# Nanobody swaps against a Flavobacteriales plasmid stabilization protein

The target is a plasmid stabilization protein from Flavobacteriales.

Target sequence: MGYKLQISEAADSDITHAIAYYEHIRKGLSIDFELCLEEGYADILRTPLGYQYRYEEVRVKFIRRFPFGIHYLVEGTDIYVLSVFHTSQNPKKWTNRLSSE

Starting nanobody, numbered sequentially rather than by an antibody scheme: QVQLQESGGGLVQPGGSLRLSCAASGTIYGLEFMGWYRQAPGKERELVASIFGDDNLKYAESVEGRFTISRDNVKNTLYLQMNSLKPEDTAMYYCRDRVSGSWGQGTQVTVSS

Backbone model:
Amino acid sequence: MGYKLQISEAADSDITHAIAYYEHIRKGLSIDFELCLEEGYADILRTPLGYQYRYEEVRVKFIRRFPFGIHYLVEGTDIYVLSVFHTSQNPKKWTNRLSSE
Amino acid sequence: QVQLQESGGGLVQPGGSLRLSCAASGTIYGLEFMGWYRQAPGKERELVASIFGDDNLKYAESVEGRFTISRDNVKNTLYLQMNSLKPEDTAMYYCRDRVSGSWGQGTQVTVSS
């Protein structure tokens, strides 16, 4: 029984912004970020219920090397990535995530 | 505190249409991760339609082509347009915020001649 991971449009936007930021800092750094992010997705797929709830029913997997967390939900065998937030961000302080676009 | 209020249910003849509304407040991710569920007497609650962002809409097979989930982010309201209604669509319909796991109190839809 396999899990299927889906990434929201909002999370894709988060990732795009992070990629642009790290590429601006140093050429090629964004590739390292993407690799750590992909490792995070793989870890979630192996143990979807193994990472702590941080708020509501949302679980967070913190990725290596970079100060980001993958915020996700598990519903049956579906995994929904809601956001990829810098660890200094607090989702509970935002009532409308769309404003960050 | 998430609050969800459904409305728009009622009695309708087979083949008819209804539009359900769910007024939401307190949702952390707005209306990005919402769903409509239903429960007929003696049955378990089942997914009818769900939204995961603008481009990821999911429907139960029994309603695909007849029901449409949508939202108005200005009014913070989720909708379910139900066309070509059948007696087997009779159920209590619930709005759910998938992030918090919160449910509304439901609105009854009854399809009978």

All structures and binding effects here are computational predictions, not experimental measurements.

## D54E and R98K

Together, the D54E and R98K mutations boost predicted affinity for the target. In the binder's CDR2, Asp54 sits close to the like charge of target Glu9. The longer Glu54 rests against that residue and forms a backbone hydrogen bond with it. In CDR3, Lys98 keeps the salt bridge that Arg98 makes with target Glu75 and adds close packing. Either swap could be responsible, and both pass into the running best.

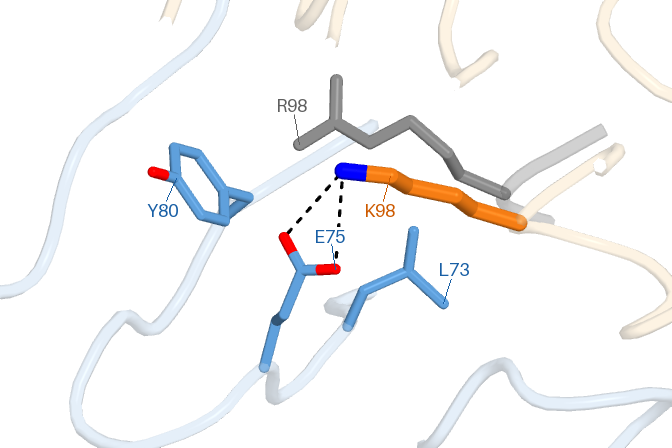
R98K beside target Leu73, Glu75 and Tyr80, with the old side chain gray, the new one orange and target residues blue. Throughout, dashed lines are the polar contacts of just the one model drawn; the text goes by what most predictions agree on, which may be fewer bonds.

## S100N

S100N is predicted to be unfavorable for binding. Ser100 in CDR3 only grazes target Glu56 and Glu57, whereas Asn100 hydrogen-bonds to Glu56. The contacts do not explain why the mutant fares worse, and Ser100 stays.

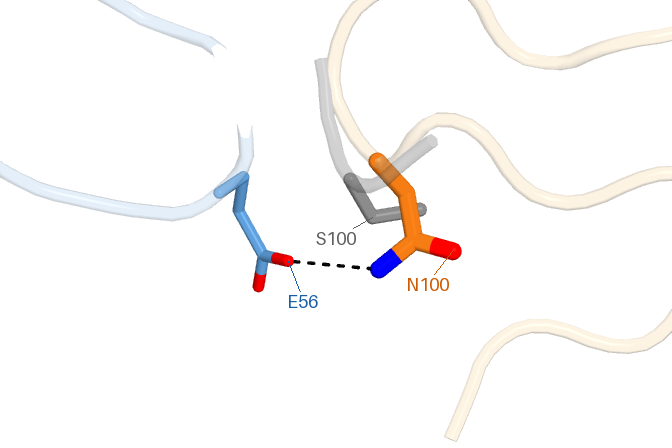
S100N near target Glu56.

## E54L

Computed binding strength for the E54L variant seems about level with the running best. Leu54 lies against target Glu9 and keeps the backbone hydrogen bond, just as Glu54 does. This suggests that the contact depends little on charge at this binder position. Glu54 is retained.

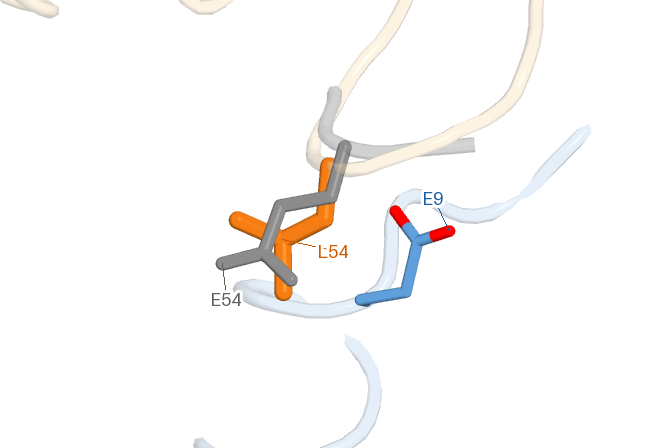
E54L beside target Glu9.

## F52Y and D55H

What F52Y and D55H do to modelled binding is weaken it. Tyr52 in CDR2 preserves the contact of Phe52 with target Tyr80, and its hydroxyl allows a hydrogen bond to target Glu75. His55 removes the like-charge clash of Asp55 with target Glu9, but also loses the backbone hydrogen bond there. Binder Arg96 gains a salt bridge with target Glu57. The lost bond may outweigh these gains, though the two swaps cannot be separated. Neither is kept.

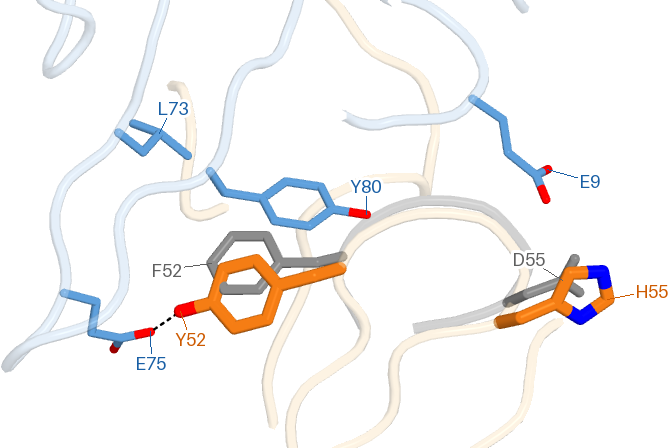
F52Y and D55H with target Glu9, Leu73, Glu75 and Tyr80.

## I28T and N56K

Introduced into the binder, I28T and N56K give a predicted affinity that is improved. In CDR1, Ile28 leans on target Glu56 and Thr95, while the smaller, polar Thr28 hydrogen-bonds to Glu56. In CDR2, Asn56 hydrogen-bonds to target Gln6. Lys56 instead bonds to the backbone of target Ile7 and forms a salt bridge with Glu9. Both new side chains plausibly suit their acidic neighbors, and the pair joins the running best.

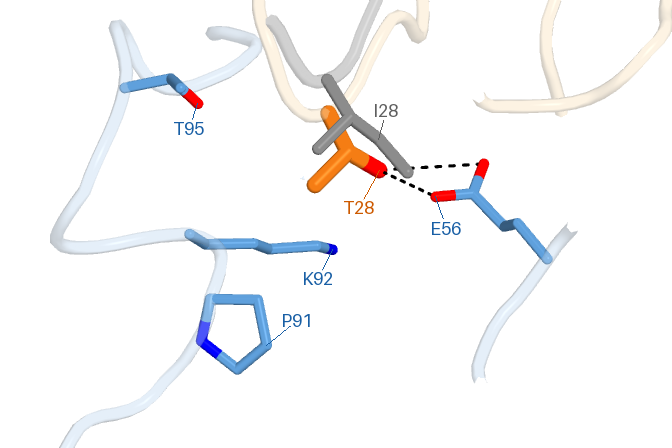
I28T among target Glu56, Pro91, Lys92 and Thr95.

## Y29P and G101K

Following Y29P and G101K, this binder is expected to bind the target far less tightly. Tyr29 in CDR1 hydrogen-bonds to target Tyr55 and Ser83 and nestles against Tyr55, Leu82 and Trp94. Gly101 in CDR3 just brushes target Glu57. The mutant cannot be placed reliably on the target, so its contacts are unknown. Proline lacks both the aromatic ring and the hydroxyl and restricts the backbone, a likely cost, although Lys101 may also contribute. Both swaps are dropped.

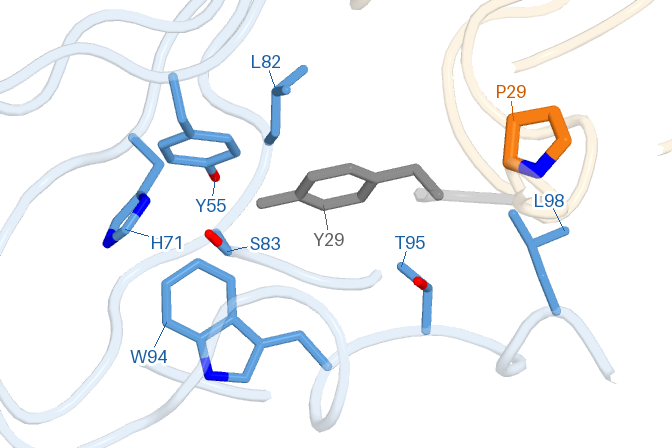
Y29P, with the variant laid onto the earlier design's pose, among target Tyr55, Leu82, Ser83 and Trp94.

## K56I

The K56I mutation raises computed affinity for the target. Binder Ile56 gives up the lysine's bond to the target Ile7 backbone and its salt bridge with Glu9, and settles against target Gln6. Nearby aromatics adjust: binder Phe33 moves from target Ser8 and Leu82 to Leu73 and Tyr80, Tyr29 gains packing with target Ser83, and Phe52 leaves target Ile7.

A compact hydrophobic side chain may let these rings sit better on the target's strands, which appears to be worth more than a salt bridge. Ile56 is carried forward.

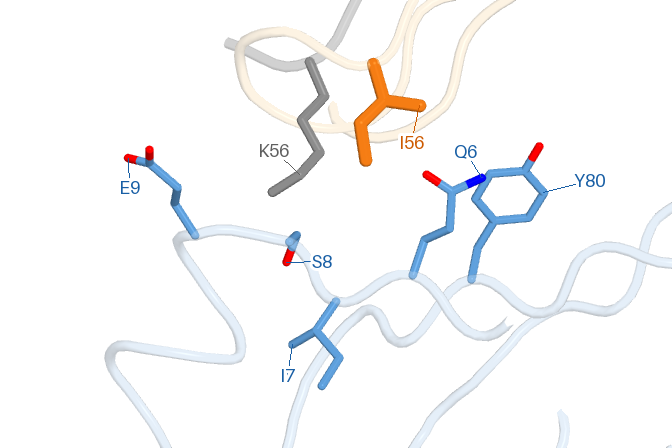
K56I beside target Gln6, Ile7, Ser8, Glu9 and Tyr80.

## Y29F and F52K

The combination of Y29F and F52K is predicted to be strongly unfavorable for binding, and no dependable binding position emerges. Phe29 keeps the ring but lacks the hydroxyl available for hydrogen bonds to target Tyr55 and Ser83. Lys52 puts a flexible, charged chain where Phe52 covers target Ser8, Tyr80 and Leu82. Either loss could unseat the binder, and the running best stands.

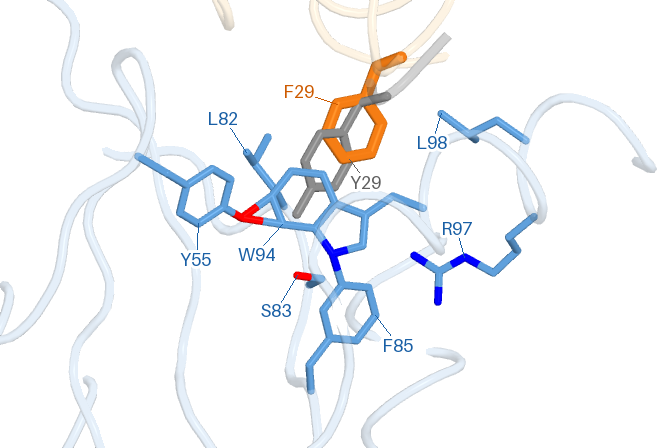
Y29F among target Tyr55, Leu82, Ser83, Phe85 and Trp94.

## T28W and F52W

Modelled binding strength for the T28W and F52W variant seems far lower than for the running best. Trp28 keeps a hydrogen bond to target Glu56 and spreads beyond Thr95 onto Tyr55, Glu56, Pro91 and Lys92. Trp52 holds target Tyr80 but trades Ser8 and Leu82 for Leu73 and Glu75.

The binder shifts, and its Tyr29 loses packing with target Tyr55 and its hold on Ser83, touching Trp94 instead. The added bulk probably displaces contacts more useful than those it creates. Neither tryptophan is kept.

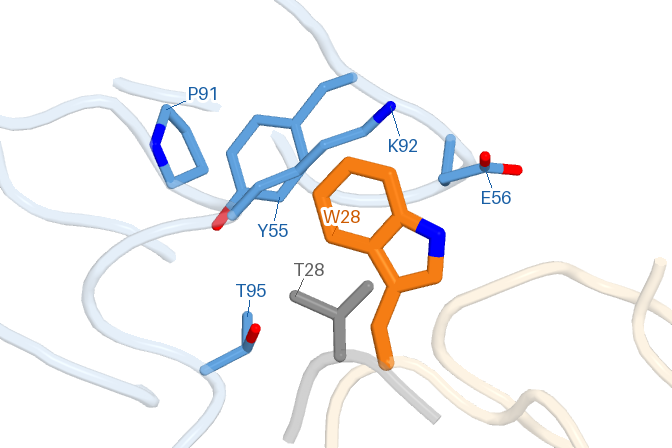
T28W with target Tyr55, Glu56, Pro91, Lys92 and Thr95.

## G30Q

What G30Q does to predicted binding is weaken it sharply. Gly30 in CDR1 skims target Leu98, and Gln30 makes only glancing contact with target Leu98 and Ser99. The binder nevertheless moves: its Thr28 loses the hydrogen bond to target Glu56, and its Tyr29 loses both bonding and packing with target Tyr55. Glycine's small size or backbone freedom may be what lets these neighbors sit properly. Gly30 stays.

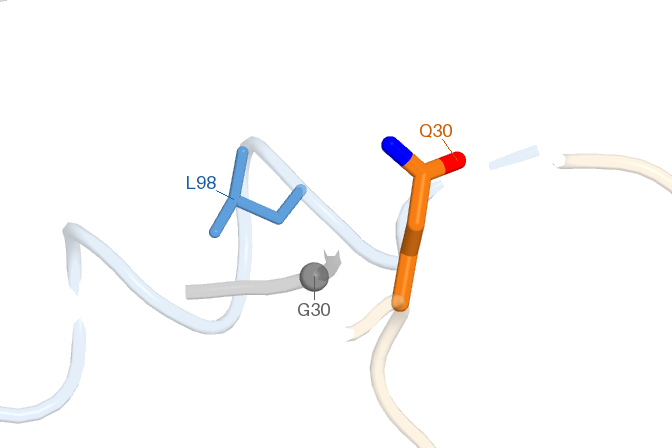
G30Q near target Leu98.

## Y29R and G30D

Introduced together, Y29R and G30D give a computed affinity that is severely compromised. Arg29 abandons the tyrosine's site at target Tyr55, Leu82 and Ser83 and lies against Thr95 and Asn96. Asp30 finds no lasting partner. Binder Thr28 loses its bond to target Glu56, and binder Lys98 its packing with Glu75. Since replacing Gly30 alone with glutamine is already costly, the arginine cannot be assigned all the blame. The mutant is set aside.

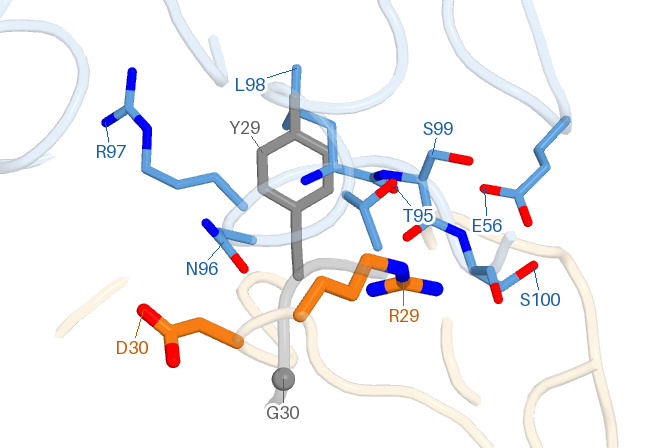
Y29R and G30D, with the old binder laid onto the new pose, near target Glu56, Thr95, Asn96 and Leu98.

## E32I

Following E32I, this binder is expected to bind the target about as tightly as the running best. Glu32 in CDR1 hydrogen-bonds to target Ser8, whereas Ile32 lies against target Leu82 and Leu98. Binder Thr28 also picks up target Pro91 and Lys92, and framework Asn73 reaches target Leu98. Hydrophobic contact seems to compensate for the lost bond. With no clear gain, Glu32 remains.

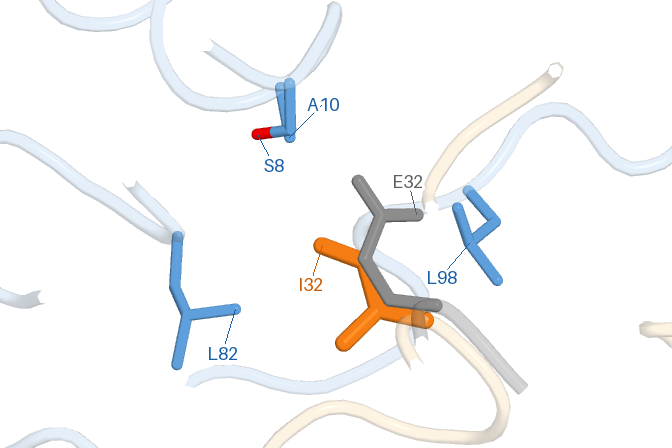
E32I among target Ser8, Ala10, Leu82 and Leu98.

## Y29S and I56R

The Y29S and I56R mutations greatly compromise predicted affinity for the target. Ser29 is too short to fill the tyrosine's site and makes only a backbone-to-backbone hydrogen bond with target Leu98. Arg56 leaves target Gln6 for the Ile7 backbone, as lysine did.

The binder slides, its Thr28 loses the bond to target Glu56, and its Phe33 returns from target Leu73 and Tyr80 to Ser8 and Leu82. Both swaps plausibly contribute, and neither is adopted.

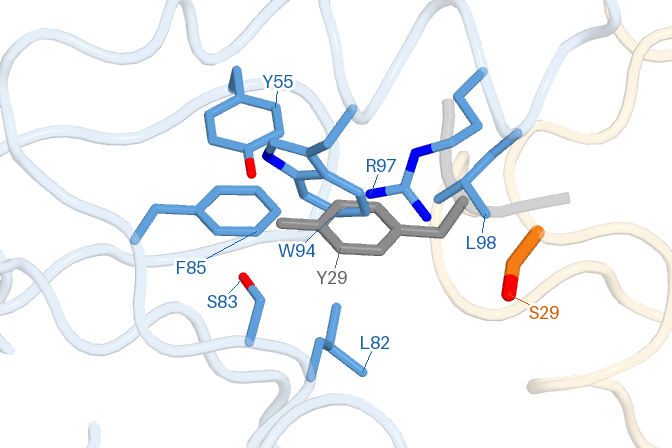
Y29S among target Tyr55, Leu82, Ser83, Trp94 and Leu98.

## E32L and I56K

Pairing E32L with I56K is computed to be highly unfavorable for binding. Leu32 loses the bond to target Ser8 and, unlike isoleucine, hardly reaches Leu98. Lys56 makes only faint contact with target Gln6 and Ile7. Binder Phe33 again withdraws from target Leu73 and Tyr80, and Tyr29 loses packing with Ser83. This reverses the rearrangement seen with K56I, which implicates the lysine, although Leu32 may add to the cost. The running best is unchanged.

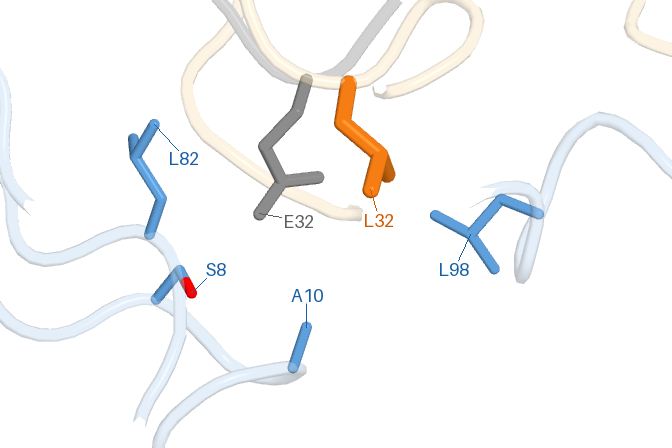
E32L among target Ser8, Ala10, Leu82 and Leu98.

## E32S

Predicted binding strength for the E32S variant seems much lower than for the running best. Ser32 loses the hydrogen bond to target Ser8 and sits at the fringe of Leu98. Binder Tyr29 loses packing with target Tyr55 and Ser83, while Phe33 lets go of Tyr80 and gains Leu82. Position 32 appears to need a real contact, polar as with glutamate or hydrophobic as with isoleucine, and serine supplies neither. Glu32 stays.

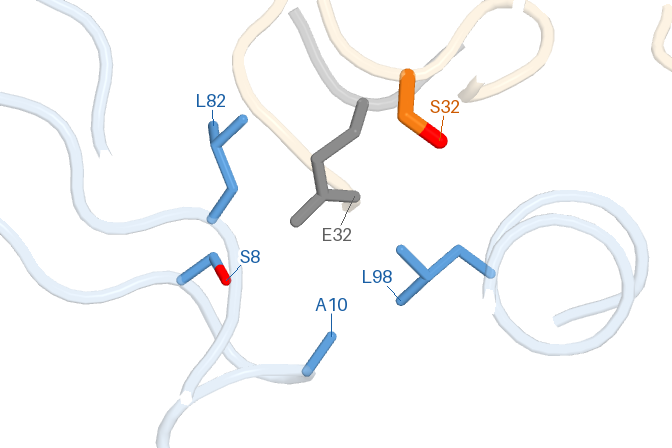
E32S among target Ser8, Ala10, Leu82 and Leu98.

## Y29P and F33L

What Y29P and F33L do to modelled binding is weaken it greatly. Pro29 keeps no stable contact in place of the tyrosine's bonds and packing, and binder Thr28 loses its bond to target Glu56. Leu33 still meets target Leu73 and Tyr80, as Phe33 does. The contacts point toward the proline as the main cost, though neither swap is tested alone. Both are discarded.

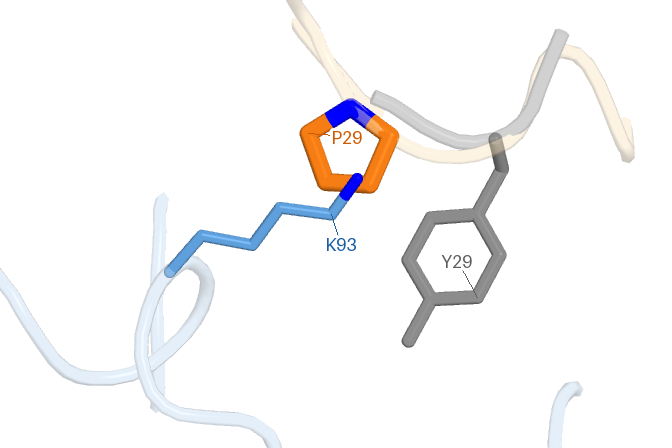
Y29P, with the old binder laid onto the new pose, shown with target Lys93.

## The overall best: I28T, D54E, N56I and R98K

The best design is the one reached with K56I. It is predicted to bind far better than the start, with moderate confidence in the modelled interface.

Final sequence: QVQLQESGGGLVQPGGSLRLSCAASGTTYGLEFMGWYRQAPGKERELVASIFGEDILKYAESVEGRFTISRDNVKNTLYLQMNSLKPEDTAMYYCRDKVSGSWGQGTQVTVSS

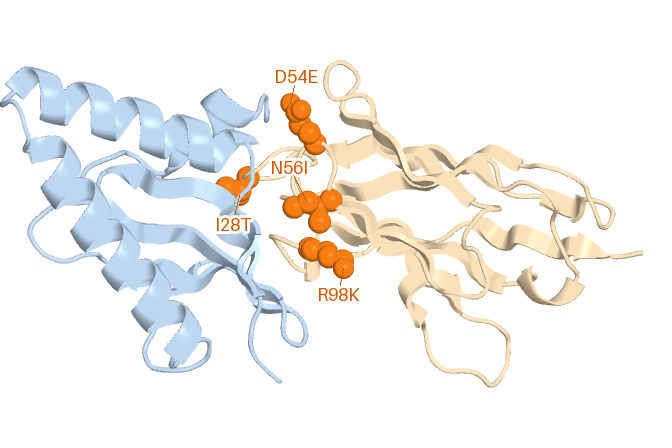
The whole final complex, with the target pale blue, the binder pale orange and side chains that differ from the start as orange spheres.

## What the target wants from a binder

In CDR1, the predictions favor Tyr29, offering a ring and a hydroxyl to the target site formed by Tyr55, Leu82 and Ser83. Every mutant lacking it fares far worse, though each carries a second swap. They also favor a small polar Thr28 bonding to target Glu56, glycine at position 30, and either glutamate reaching target Ser8 or isoleucine reaching Leu82 and Leu98 at position 32.

Across the target's strands, the favored side chains are hydrophobic: binder Phe33 against Leu73 and Tyr80, Phe52 against Ser8, Tyr80 and Leu82, and Ile56 against Gln6. Position 54 accepts glutamate or leucine beside target Glu9. Binder Lys58 and Lys98 supply positive charges for target Asp78 and Glu75, while Val99 pairs its backbone with that of target Glu57.

The predictions argue against long basic side chains at binder position 56, serine at 32, asparagine at 100, replacing Gly30, and tryptophans at 28 and 52 together. Extra hydrogen bonds or bulk do not by themselves improve modelled binding, and the largest predicted losses consistently involve disturbing Tyr29.